# Designing a minibinder for UDP-2-acetamido-3-amino-2,3-dideoxy-D-glucuronate N-acetyltransferase

The target is UDP-2-acetamido-3-amino-2,3-dideoxy-D-glucuronate N-acetyltransferase.

Target sequence: MIRIHPTADVSPRAVIGEGTSIWHQCQVREGAHIGEQCILGKNVYVDFDVQIGSRVKIQNNCSVYHGATLEDGVFLGPHVVLTNDLYPRAINPDGSLKGNDDWEVGPVRICYGAAVGARSVILPGVTVGRFALVGAGAVVTRDVPDHGIVVGCPARLIGYACACGHRLQPDEAGVLACPRCGTAYPGLPLEGE

Starting binder, the first template: GSSEMQEEKREEAEWAINQYEEGGGKEDGILALLLMADVEEIVRVLIERGDKELLRASLEVLREFPDFPEFEEPIRMIEEYLN

All structures and outcomes here come from computation, and none has been measured.

## Step 1

What happens when the binder takes E to Q at position 12 and A to L at position 37?

Prediction: The modelled interface deteriorates, so the template stays. Binder E12, in helix 1, lies against target P78 and forms a salt bridge with R119, while binder loop residue A37 grazes target A118 and A136. The variant cannot be placed reliably, leaving it unclear whether the lost charge or the added bulk matters.

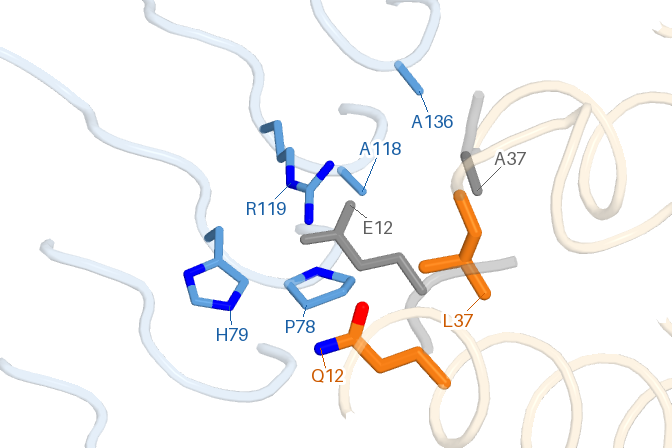
E to Q at position 12 and A to L at position 37, with old side chains gray, new ones orange, and target residues, including P78, R119 and A136, blue. Here and below, any dashes link polar atoms that lie close in one sampled model; the text counts only contacts that most of the models share.

## Step 2

How does the binder fare with L to W at position 31 and F to D at position 68?

Prediction: It is a poorer predicted binder and is set aside. Binder L31, in helix 2, rests on target L133 and R167, and binder loop residue F68 covers target V151, R156 and I158. No dependable pose emerges afterward. Tryptophan may crowd the first site, or aspartate may suit the largely hydrophobic second site poorly.

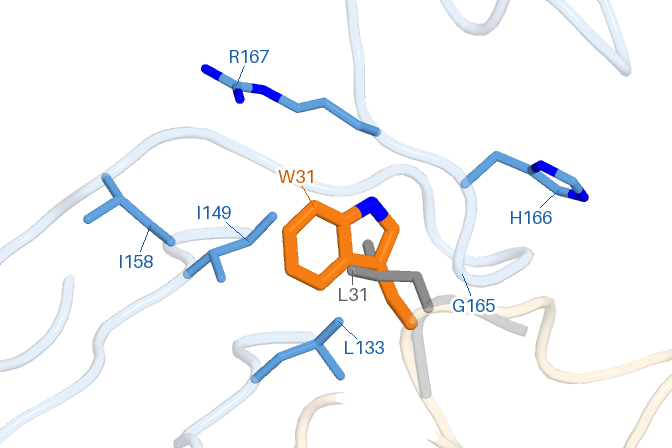
L to W at position 31, near target L133, I149 and R167.

## Step 3

What follows from E to T at position 8 and E to M at position 12?

Prediction: The calculation disfavors the pair, and neither is kept. Both binder glutamates sit in helix 1 and form salt bridges with target R119. Threonine and methionine cannot pair with that positive charge, but the variant's placement is too uncertain to blame either bridge.

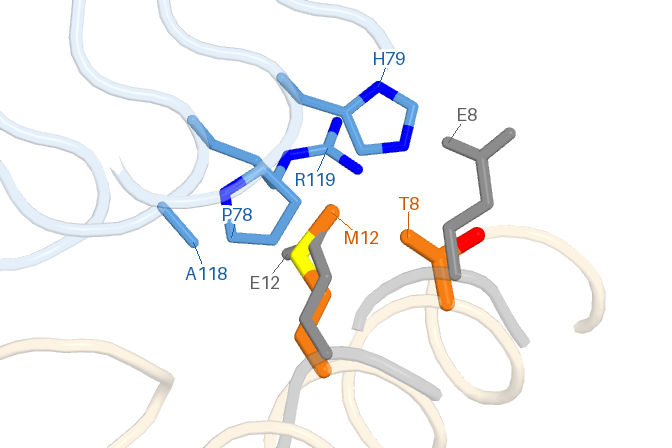
E to T at position 8 and E to M at position 12, beside target P78, H79 and R119.

## Step 4

What is the effect of E to R at position 27, L to A at position 35 and F to G at position 68?

Prediction: The combination is predicted to be deleterious, and the template stands. In helix 2, binder E27 pairs with target R180, and binder L35 nestles against target L133 and G135. The model finds no convincing arrangement for the variant. Repulsion between arginines could contribute, as could the hydrophobic surface lost at positions 35 and 68.

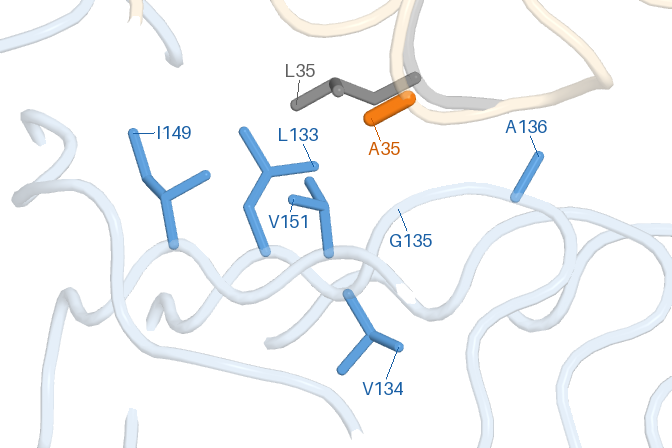
L to A at position 35, with target L133, G135 and A136.

## Step 5

How do K to R at position 9 and L to V at position 31 affect the design?

Prediction: It is less likely to bind, by the model, and both are dropped. Binder K9, in helix 1, only brushes target R119, and arginine preserves its charge. Suspicion therefore falls on valine, which may be too short to reach target L133 as leucine does, although the new contacts are unresolved.

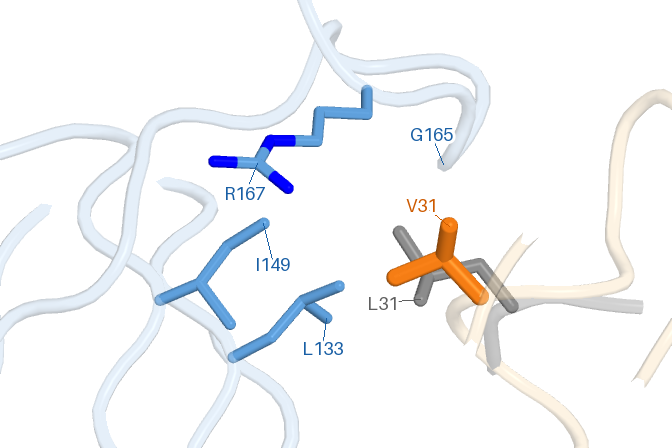
L to V at position 31, facing target L133 and R167.

## Step 6

What comes of K to W at position 9, W to H at position 15 and F to L at position 68?

Prediction: The set is predicted to be neutral, and the template is unchanged. Binder W9 leans on target R119, which lysine hardly reaches. Also in helix 1, binder H15 retains tryptophan's hydrogen bond to target Q59 but loses its packing against Q59, F75 and P78. Binder L68 keeps target I158 and gives up V151 and R156. The gain may offset the losses, or all these contacts may matter little.

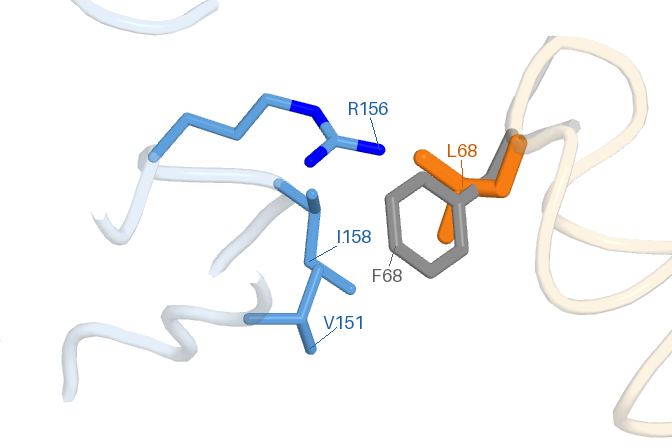
F to L at position 68, with target V151, R156 and I158.

## Step 7

What does L to G at position 31 do by itself?

Prediction: It is disfavored by the calculation, so leucine remains. Glycine removes the side chain that meets target L133 and R167 and may loosen helix 2, and no trustworthy pose results. This isolated substitution, consistent with the tryptophan and valine variants, suggests that the site suits leucine's size and shape.

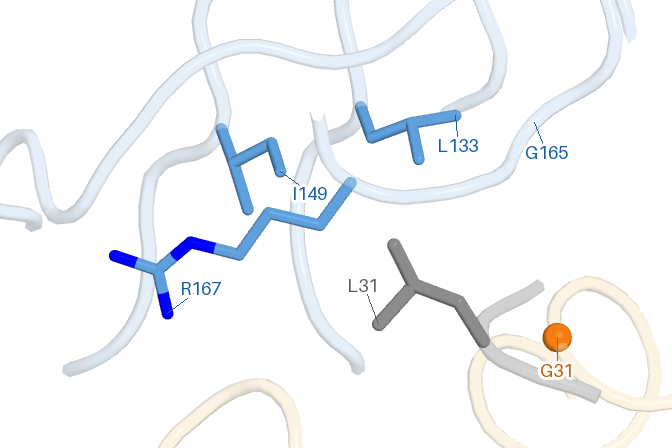
L to G at position 31, beside target L133, G165 and R167.

## Step 8

How does the interface respond to L to E at position 35?

Prediction: The modelled interface deteriorates sharply, and the substitution is discarded. Binder L35 covers target L133 and G135 while its backbone hydrogen-bonds to that of target A136. With glutamate, the model cannot settle on a complex. Burying a charge against this nonpolar surface is probably costly.

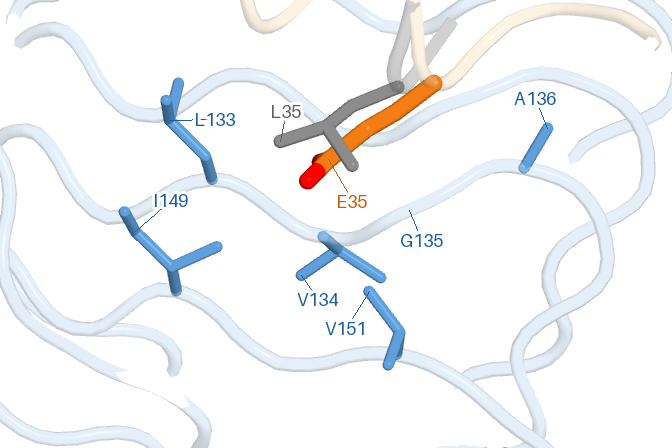
L to E at position 35, among target L133, G135, A136 and V151.

## Step 9

What results from D to S at position 28?

Prediction: The substitution is predicted to be beneficial and enters the template. Binder D28, in helix 2, only skims target C164, G165, H166 and R180, whereas serine settles against H166. Elsewhere, binder E64 gains packing against target R167, and binder F65 against target I149. A smaller, uncharged residue may let the binder sit more snugly along this target loop.

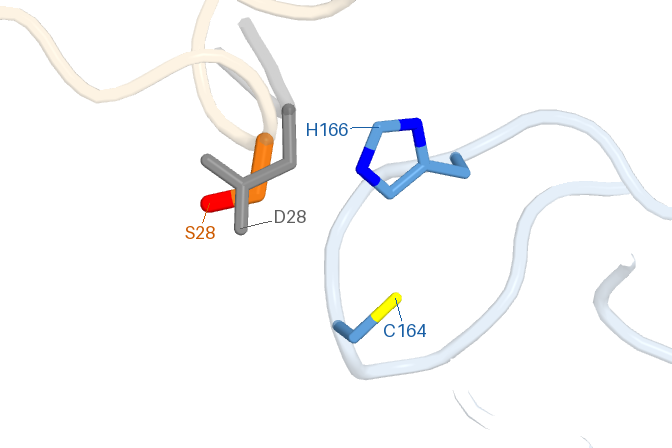
D to S at position 28, next to target C164 and H166.

## Step 10

Where do S to Q at position 28 and M to N at position 36 lead?

Prediction: The variant is a much poorer predicted binder, so S28 and M36 stay. Binder M36, in helix 2, lies across target F75, A115, V116 and G117, and its backbone hydrogen-bonds to that of A118. Short, polar asparagine probably fills this space badly, while glutamine may crowd target H166, where serine fits. Without a reliable pose, both ideas remain tentative.

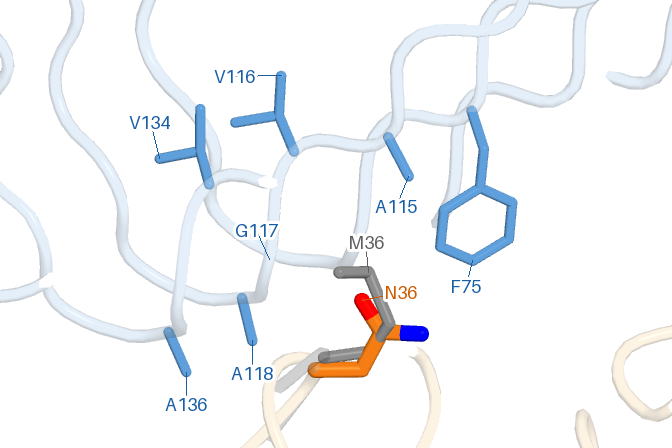
M to N at position 36, with target F75 and A115 through A118.

## Step 11

What about K to D at position 9, M to V at position 36 and E to Q at position 70?

Prediction: The calculation strongly disfavors the set, and none is retained. Glutamine cannot make the salt bridge that binder E70, in helix 5, forms with target R156, and aspartate reverses a charge near target R119. Valine lacks methionine's flexible reach across target F75 and its neighbors. The new contacts are uncertain, but another large setback on replacing M36 suggests that it matters.

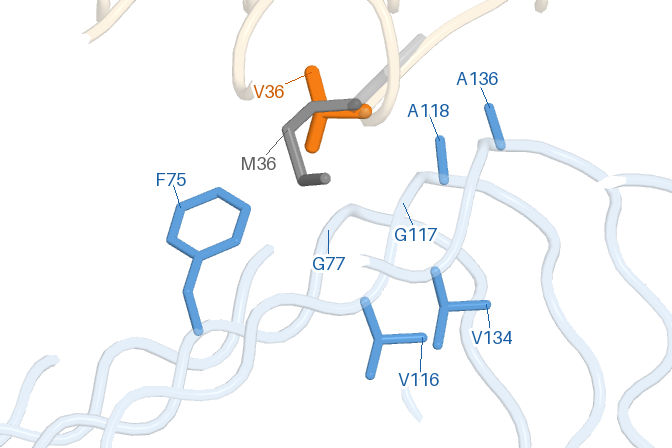
M to V at position 36, with the variant laid onto the earlier design's pose, near target F75, V116 and G117.

## Step 12

How does the template take S to E at position 3, S to D at position 28 and L to F at position 35?

Prediction: The variant is less likely to bind, by the model, and is not adopted. Binder position 3 has no lasting target contact either way. Binder D28 keeps serine's packing against target H166, adding a hydrogen bond to it and a salt bridge with R180. Binder F35 retains target G135 and the backbone bond to A136, but trades L133 for I149, V151 and I158. Binder L31 also gains target G165. These richer contacts do not explain the outcome, though losing L133 may contribute.

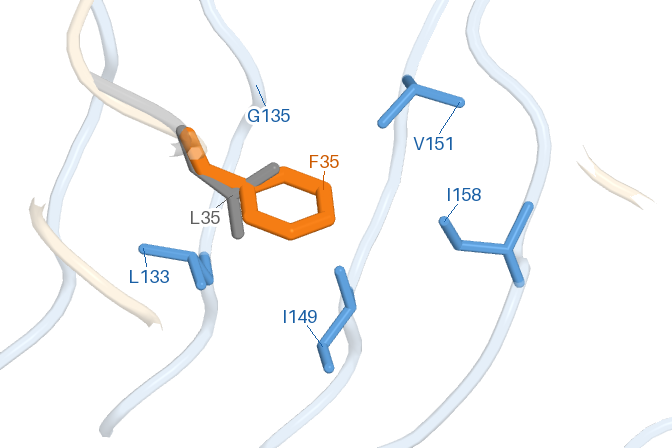
L to F at position 35, among target L133, I149, V151 and I158.

## Step 13

What happens with E to L at position 8, S to G at position 28 and F to H at position 68?

Prediction: The modelled interface improves, and all three join the template. Binder E8 has no persistent contact by this stage, whereas leucine rests on target H79 and R119. Binder G28 exchanges serine's packing for a backbone hydrogen bond to target H166. Binder H68 keeps only target I158, which binder F71 now reaches too. New nonpolar packing and a close backbone approach may both help, but their effects cannot be separated.

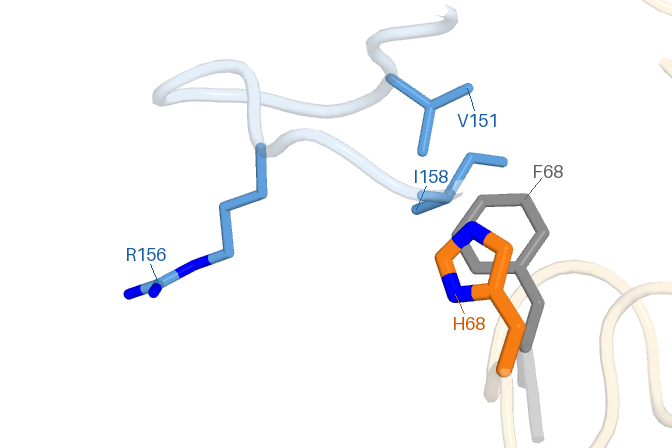
F to H at position 68, beside target V151, R156 and I158.

## Step 14

What is the outcome of W to V at position 15 and Q to E at position 19?

Prediction: The pair is favored by the calculation and carried forward. Binder W15 spans target Q59, F75 and P78, while valine meets only Q59. One helical turn away, binder Q19 has no stable partner, but glutamate forms a salt bridge with target K57, hydrogen-bonds to Q59 and lies against F75. Removing the large ring may give glutamate room to reach this polar edge.

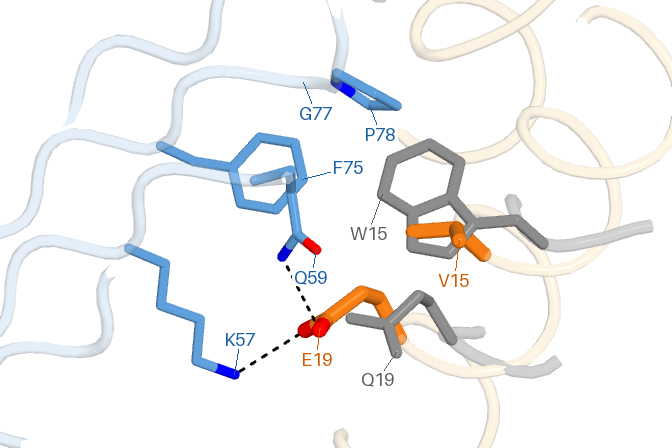
W to V at position 15 and Q to E at position 19, with target K57, Q59, F75 and P78.

## Step 15

How do E to G at position 12 and H to V at position 68 play out?

Prediction: The variant is a better predicted binder and becomes the template. Binder E12 contacts target P78 and A118 and pairs with R119, whereas glycine merely grazes P78 and A118. Binder V68 stays on target I158 but loses histidine's hydrogen bond to R156. Meanwhile, binder E11 gains a hydrogen bond to target H79, and binder V15 reaches target P78. Helix 1 may seat better without the glutamate, though neither substitution is tested alone.

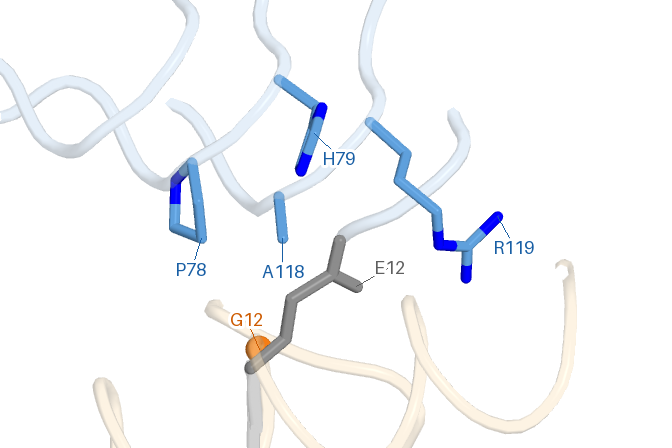
E to G at position 12, near target P78, H79, A118 and R119.

## What the predictions favor

The last template is the best overall and a far better predicted binder than the start, with a confidently modelled interface. It carries L8, G12, V15, E19, G28 and V68.

Final sequence: GSSEMQELKREGAEVAINEYEEGGGKEGGILALLLMADVEEIVRVLIERGDKELLRASLEVLREFPDVPEFEEPIRMIEEYLN

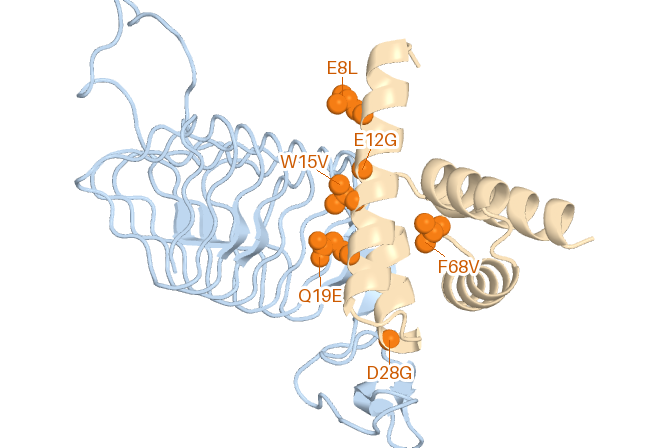
The whole final complex, with the target pale blue, the binder pale orange and side chains that differ from the start as orange spheres.

The predictions favor a hydrophobic core on binder helix 2: L31 and L35 against target L133, and M36 across target F75 and A115 to G117. Backbone hydrogen bonds tie binder positions 35 and 36 to target A136 and A118. Position 28 does best small and uncharged beside target H166.

On helix 1, the favored combination is glycine at 12, leucine at 8 and glutamate at 11 by target H79, valine at 15 by target Q59 and P78, and glutamate at 19 by target K57. Binder M5 covers target R119.

Binder F65, V68 and F71 gather nonpolar side chains around target I158, and position 68 need not be aromatic. Binder E27 and E70 pair with target R180 and R156, while binder E64 meets target R167.

The clearest things to avoid, by the model, are glutamate at 35 and glycine at 31, each tested alone. Every other variant replacing L31, L35 or M36 is also disfavored, though accompanying substitutions may share the blame.